Scientist: The target is bacterial alkyltransferase-like protein 1.

Target sequence: MSVYNTIYEIVYQVPWGKVATYGQIAELANLGQKARLVGYALYKIPLETTEIPWHRVINAKGEISHSIWRKGTDYLQRSRLESEGIQFNSQGKINLSEYLWKPPV

Starting minibinder: HRALFRLLDAFARLSRRAQRAGATEEQIEQVAVELIDEADELGASDDDLHQVIRLYERMKREFAAGEGELDALAQRSIDRFLPQLQ

Modelled complex:
Amino acid sequence: MSVYNTIYEIVYQVPWGKVATYGQIAELANLGQKARLVGYALYKIPLETTEIPWHRVINAKGEISHSIWRKGTDYLQRSRLESEGIQFNSQGKINLSEYLWKPPV
Amino acid sequence: HRALFRLLDAFARLSRRAQRAGATEEQIEQVAVELIDEADELGASDDDLHQVIRLYERMKREFAAGEGELDALAQRSIDRFLPQLQ
Repeated sequence: MSVYNTIYEIVYQVPWGKVATYGQIAELANLGQKARLVGYALYKIPLETTEIPWHRVINAKGEISHSIWRKGTDYLQRSRLESEGIQFNSQGKINLSEYLWKPPV
Repeated sequence: HRALFRLLDAFARLSRRAQRAGATEEQIEQVAVELIDEADELGASDDDLHQVIRLYERMKREFAAGEGELDALAQRSIDRFLPQLQ
């Protein structure tokens, strides 16, 4: 029913301790370069009840997004990523070469 | 500025189309999908897109509450918003 189910199913696959970018999720969902649509889909998630690991999705710069889809959840997202062993550098960035999810072909 | 007015026009147009198609949940959600597509094509700022998505979300809530047809509710949201642009 929801046009967003494919996005959510892919985000579910992002493993503990890894991250994905909005553009990566869009491409895997066969949405081309529609990263902003992924951001909107994740914005709609009711954060209190979801098991969708939305916190594992970050921007292509390795940052927690401060875009229009931010819901004032930056500290929550960072806390969850740190609890999974993901490290932020002094500039608030995650090393994508180390943490980016590499889904099977 | 110009991208914002183009997005407002798209919101009205897409809402009319969704209403003509029966205003199903799928048709209503497609409005947001196509607004985002249009924002990408126009090079619209995140702020402009966010403002129009707020209007879309309001239209959705009002439609679910039985307050009118999608096209009329979309136009109502636009009409309330335009005076605030100054």

Every structure and binding outcome discussed here is a computational prediction, not a measurement. What does S45I+I53K do to the binder?

Colleague: It gives a large predicted loss, with no reliable bound arrangement. In helix 3, I53 rests against target Y40 and W69, where a charge is probably unwelcome. Loop residue S45 only grazes target R36, though its replacement may contribute.

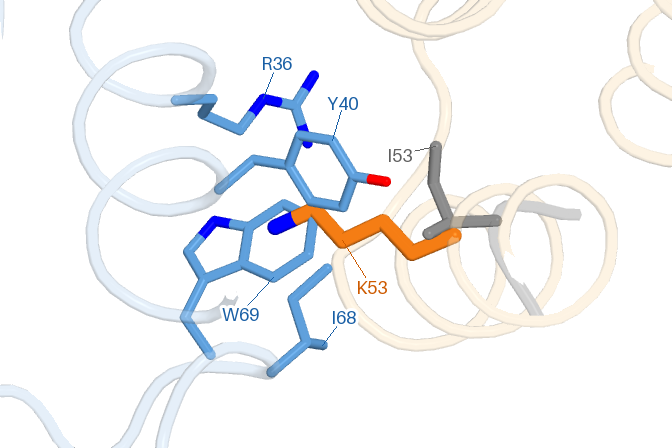
I53K overlaid on the parent's pose near target R36, Y40, I68 and W69, with the old side chain gray, the new orange and target residues blue. Throughout, dashed lines are the polar contacts of just the one model drawn; the text goes by what most predictions agree on, which may be fewer bonds.

Scientist: What about D37K+L49E+I53M?

Colleague: The modelled interface deteriorates sharply, leaving the binder's placement uncertain. D37, in helix 2, forms a salt bridge with target K34, which lysine would likely repel. L49E also puts a charge where leucine lies against target R36 and W69.

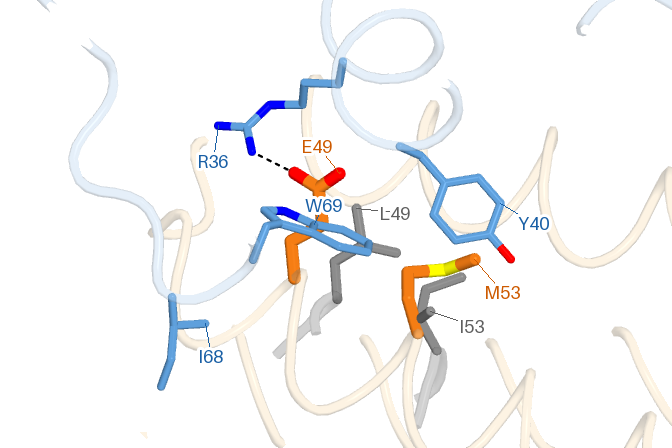
L49E and I53M beside target R36, Y40, I68 and W69.

Scientist: And E29D+A39Q+L49M?

Colleague: That is expected to reduce affinity. E29 hydrogen-bonds to target Y4, and the backbone of A39 to target R36. A shorter aspartate might not reach Y4, but without a dependable pose that remains a guess.

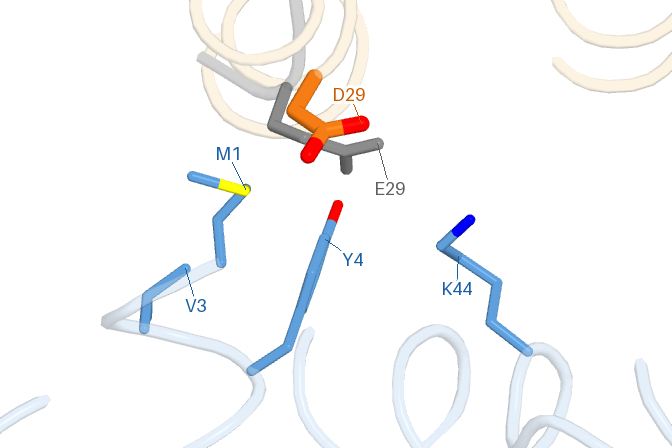
E29D with target M1, V3, Y4 and K44.

Scientist: How does H50V+R54S+R80E fare?

Colleague: The modelled interface improves, and this becomes the parent sequence for subsequent mutants. H50 contacts target I68, whereas valine meets both I68 and W69, plausibly suiting that hydrophobic loop. Binder V33 also gains target Y4. Positions 54 and 80 make no consistent contact, but removing arginines could ease the approach to a positively charged site, so valine cannot take sole credit.

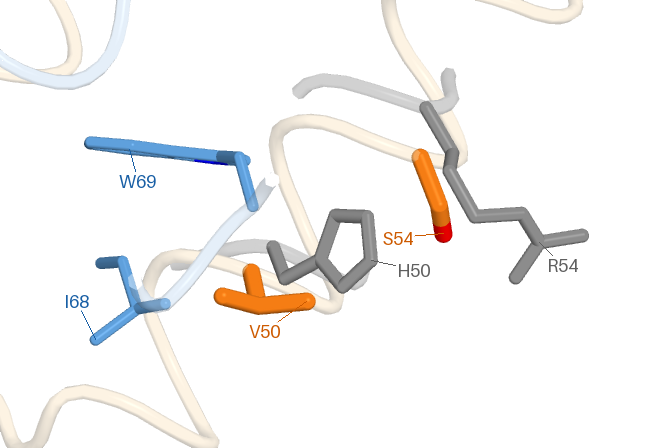
H50V and R54S, shown with target I68 and W69.

Scientist: What happens with F11L+D37S?

Colleague: Predicted affinity is essentially unchanged, so the parent sequence stays. Serine trades the salt bridge to target K34 for a hydrogen bond, and binder V33 picks up target V3. Position 11, in helix 1, has no lasting contact either way. The bridge may be dispensable.

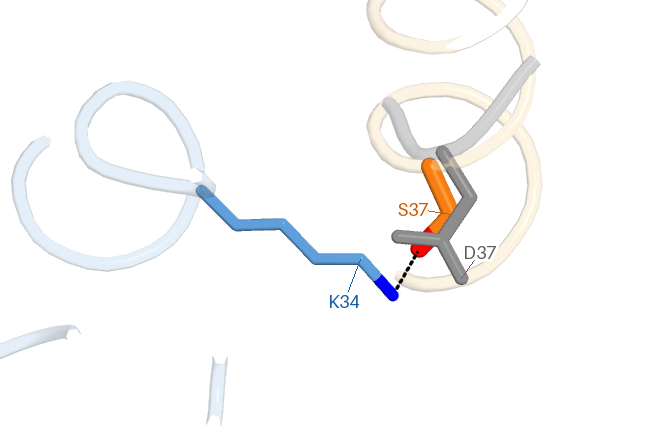
D37S next to target K34.

Scientist: And A39Q+A44E+Y56W?

Colleague: It is expected to hurt badly, and no trustworthy pose emerges. Both alanines hydrogen-bond to target R36 through the backbone, while Y56 just brushes target Y40. Larger side chains might disturb that fit, but the contacts single out no cause.

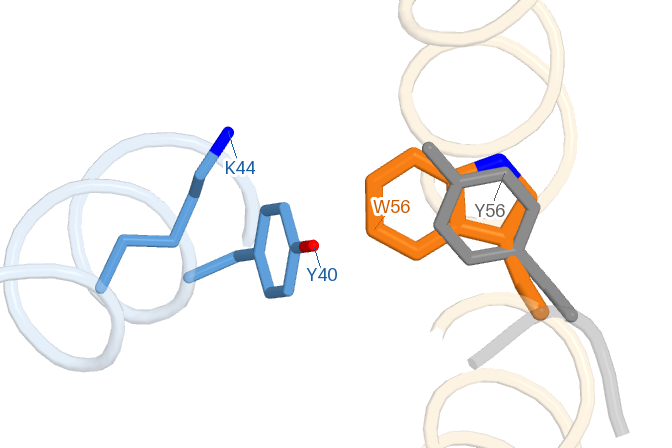
Y56W near target Y40 and K44.

Scientist: What does A32V+I36F+E57D do?

Colleague: It brings a predicted gain and becomes the parent sequence. In helix 2, F36 keeps isoleucine's contacts with target R36, L37 and Y40 and adds W69, suggesting that the ring fills this partly aromatic surface better. V32 still meets target Y40. D57 retains the hydrogen bond to that tyrosine, rests against it and gains a salt bridge with target K44. Meanwhile, binder E29 gives up polar bonds to target Y4 and K44 for contact with S2 and a hydrogen bond to the V3 backbone. The replacements' shares cannot be separated.

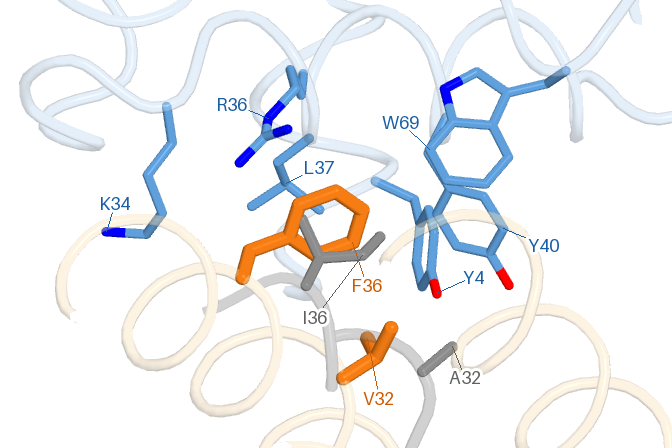
I36F and A32V among target Y4, K34, R36, L37, Y40 and W69.

Scientist: How about F36I+D46T+V50D?

Colleague: The predicted loss is large. Isoleucine no longer reaches target W69, and threonine forfeits D46's salt bridge to target R36 and contact with I68. D50 still touches target I68 and W69, but a charge probably suits them poorly.

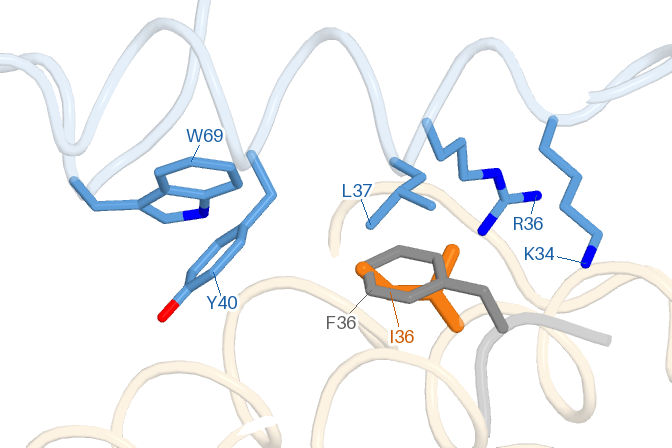
F36I with target K34, R36, L37, Y40 and W69.

Scientist: And E29K+D46E+I53T?

Colleague: This mutant is expected to reduce affinity greatly, and its placement is unreliable. Lysine cannot accept the hydrogen bond E29 takes from the target's V3 backbone. Glutamate may be too long for D46's bridge to target R36, and threonine offers target Y40 less nonpolar surface.

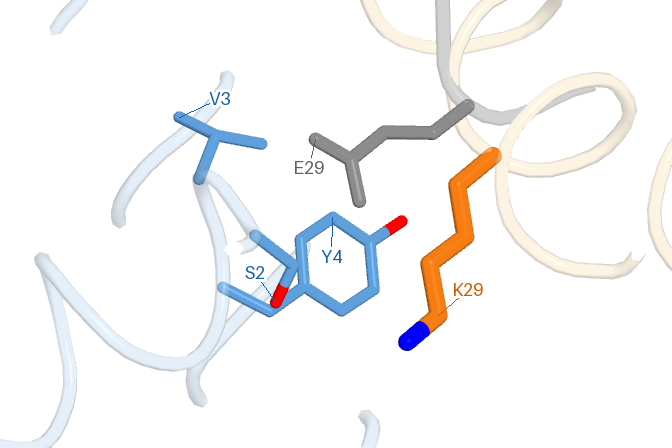
E29K beside target S2, V3 and Y4.

Scientist: What comes of F36M+A39N+D57E?

Colleague: The modelled interface deteriorates severely. Methionine reaches the same residues as phenylalanine, though perhaps less snugly, and position 39 remains marginal. E57 lacks the bridge to target K44, which now has binder K60's like charge nearby. Binder E29 also loses target V3.

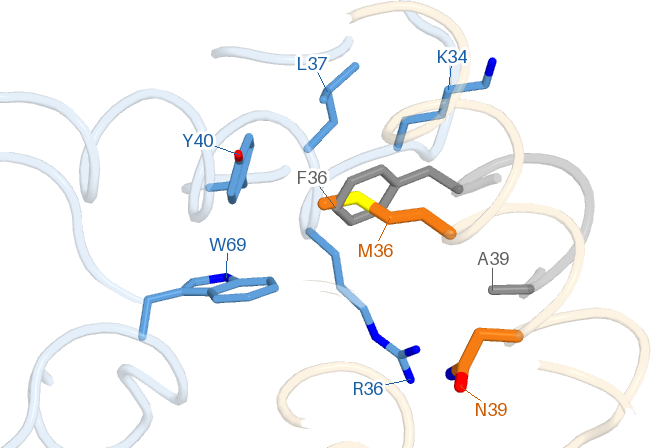
F36M and A39N near target K34, R36, L37, Y40 and W69.

Scientist: What about D37S+A44V?

Colleague: The pair is expected to enhance affinity, and both enter the parent sequence. Serine again replaces the salt bridge to target K34 with a hydrogen bond, while loop residue V44 keeps the backbone bond to target R36. These contacts don't explain the gain. The neutral result of F11L+D37S hints at a role for valine, but that mutant has a different background.

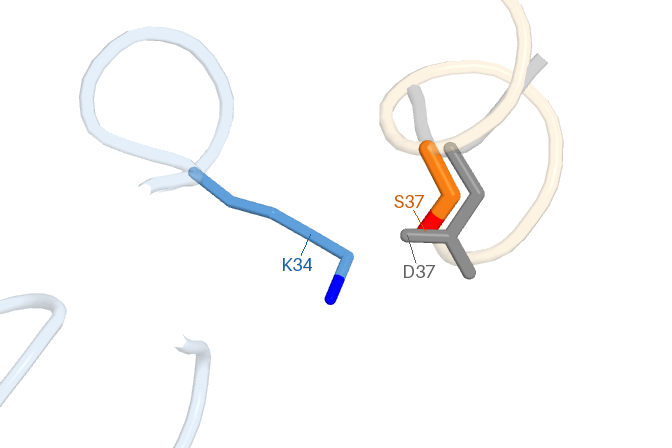
D37S facing target K34.

Scientist: How does L49N+I53F+Y56K turn out?

Colleague: A heavy predicted loss, with no settled pose. In helix 3, L49 lies along target R36, and I53 against target Y40 and W69. Asparagine sacrifices hydrophobic surface, phenylalanine may crowd the aromatics, and lysine adds positive charge near an already basic site.

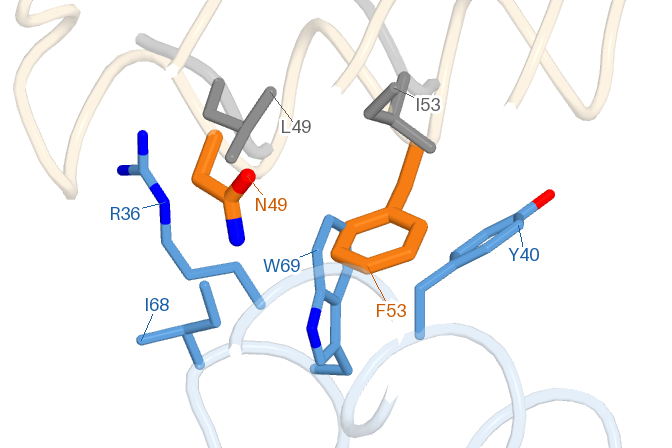
I53F and L49N overlaid on the parent's pose, with target R36, Y40, I68 and W69.

Scientist: And V32A+V50H+D57E?

Colleague: Restoring those starting residues is expected to hurt. Alanine loses valine's contact with target Y40. H50 and E57 keep their partners, this time including the bridge to target K44, but binder K60 sits close to that lysine. Thinner packing and repulsion are plausible causes.

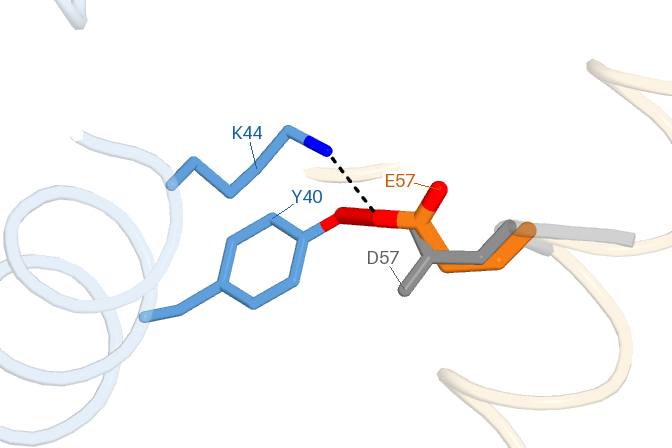
D57E with target Y40 and K44.

Scientist: What does V33Y+D40W+D57M give?

Colleague: The modelled interface deteriorates greatly. Tyrosine adds target K34 to valine's contacts with V3 and L37. However, W40 meets target Q33 instead of bridging to R36, and M57 loses the bonds to target Y40 and K44. Extra packing apparently cannot make up for those acids.

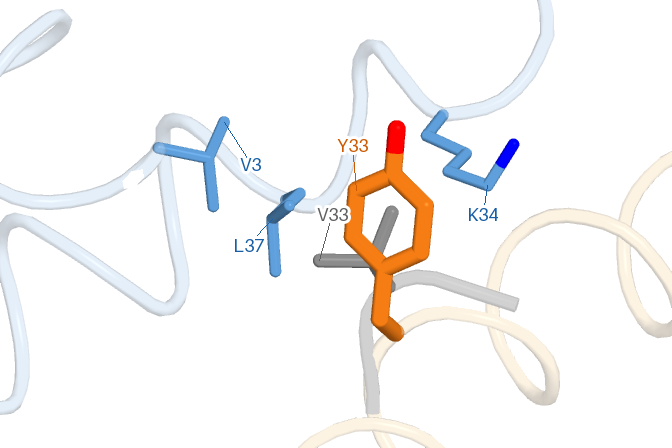
V33Y beside target V3, K34 and L37.

Scientist: And V33I+A39Q+D40Q?

Colleague: That is a predicted loss. I33 keeps target V3 but not L37, and Q39 stays peripheral. Q40 hydrogen-bonds to the target's Q33 backbone instead of pairing with R36, which also loses its bond to binder V44. A less well held arginine may be the reason.

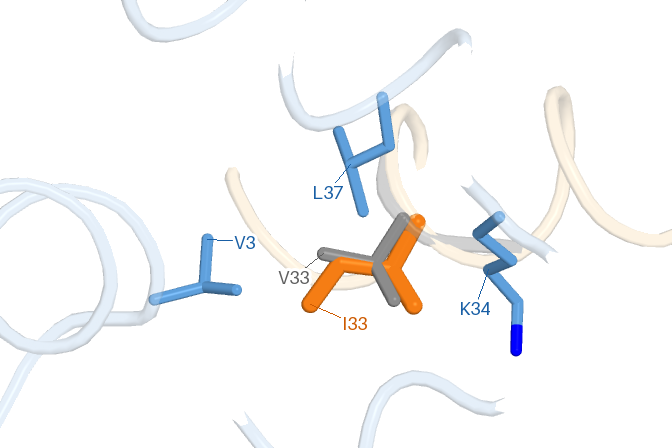
V33I near target V3, K34 and L37.

Scientist: How about E29Q+D46S+I53L?

Colleague: It is expected to reduce affinity substantially. Q29 still touches target S2 and V3 but loses the hydrogen bonds to them, and S46 cannot form the salt bridge to target R36. Leucine retains target Y40 and W69, so the missing acids seem likelier causes, although binder F36 also loses W69.

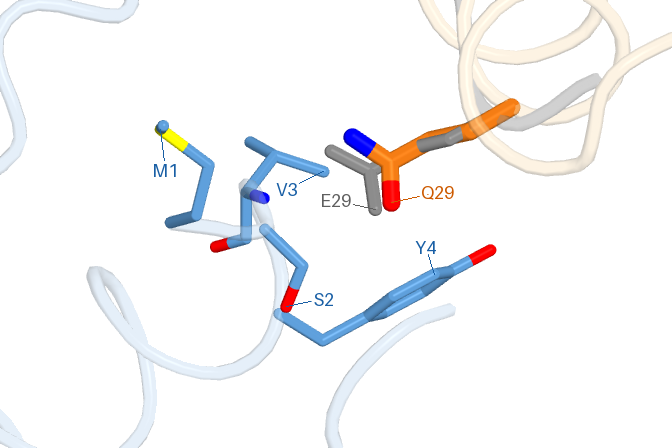
E29Q with target M1, S2, V3 and Y4.

Scientist: What happens with D40E+V44F+Y56L?

Colleague: A large predicted loss follows, which the contacts don't account for. E40 keeps the bridge to target R36 and adds Q33 and K34, F44 keeps the backbone bond, and L56 gives up only glancing contact with target Y4 and Y40.

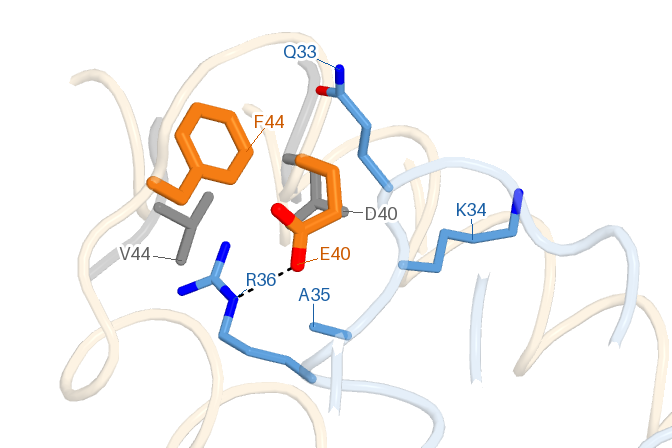
D40E and V44F beside target Q33, K34, A35 and R36.

Scientist: And V33I+F36L+L49F?

Colleague: That is expected to hurt considerably, leaving no credible pose. Leucine removes the ring spanning target R36, L37, Y40 and W69, while F49 may crowd that arginine. All three replacements are hydrophobic, suggesting that shape matters too.

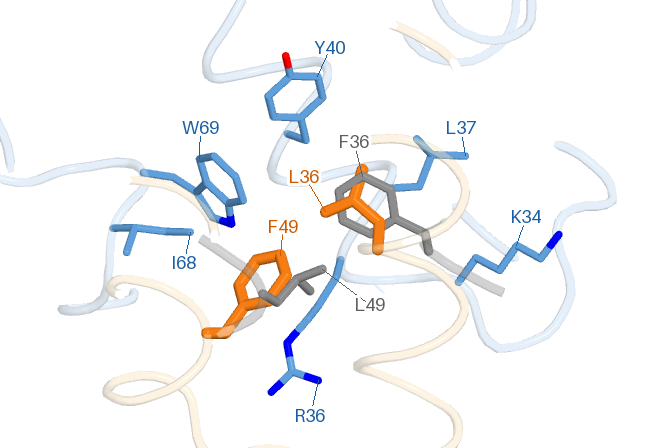
F36L and L49F among target K34, R36, L37, Y40, I68 and W69.

Scientist: What about S37E+L49D+V50D?

Colleague: The modelled interface deteriorates drastically, and the new contacts are uncertain. Glutamate could in principle pair with target K34, serine's partner. But L49 leans on target R36, and V50 on target I68 and W69, and burying aspartates there is probably costly.

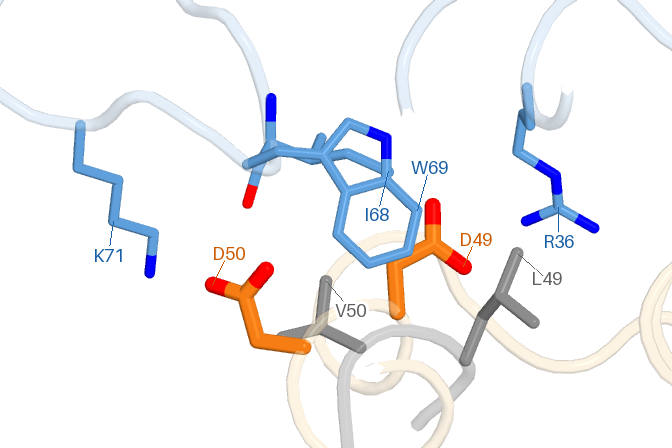
V50D and L49D overlaid on the parent's pose, with target R36, I68, W69 and K71.

Scientist: Which design comes out best overall?

Colleague: The one combining H50V+R54S+R80E, A32V+I36F+E57D and D37S+A44V. It shows a large predicted gain over the start, with a confidently modelled interface.

Final sequence: HRALFRLLDAFARLSRRAQRAGATEEQIEQVVVELFSEADELGVSDDDLVQVISLYDRMKREFAAGEGELDALAQRSIDEFLPQLQ

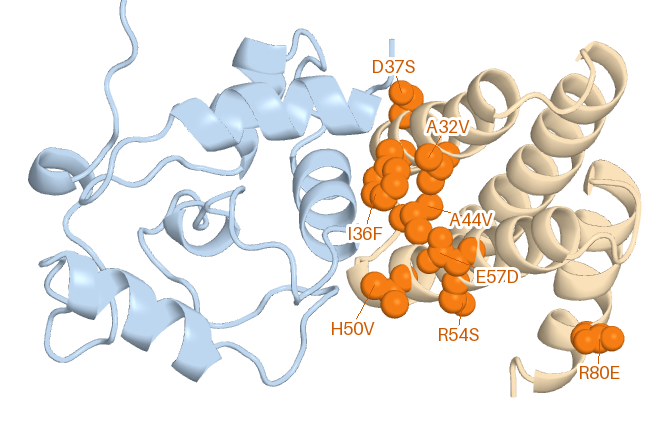
The final complex, with the target pale blue, the binder pale orange and side chains that differ from the start as orange spheres.

Scientist: So what does this target want from a binder?

Colleague: The predictions favor a hydrophobic center on helices 2 and 3, bordered by acids, though each preference is inferred from combined replacements. Aromatic F36 and aliphatic I53 meet target Y40 and W69, with L49 alongside target R36. Compact valines at 32, 33 and 50 cover, respectively, target Y40, V3 with L37, and I68 with W69.

Around them, D40 and D46 bridge to target R36, supported by the backbone at binder position 44. D57 engages target Y40 and K44, E29 hydrogen-bonds to target S2 and the V3 backbone, and serine at 37 suffices for target K34. The predictions disfavor charges at binder positions 49, 50 and 53, losing the ring at 36, and removing or resizing the acids at 29, 40, 46 and 57.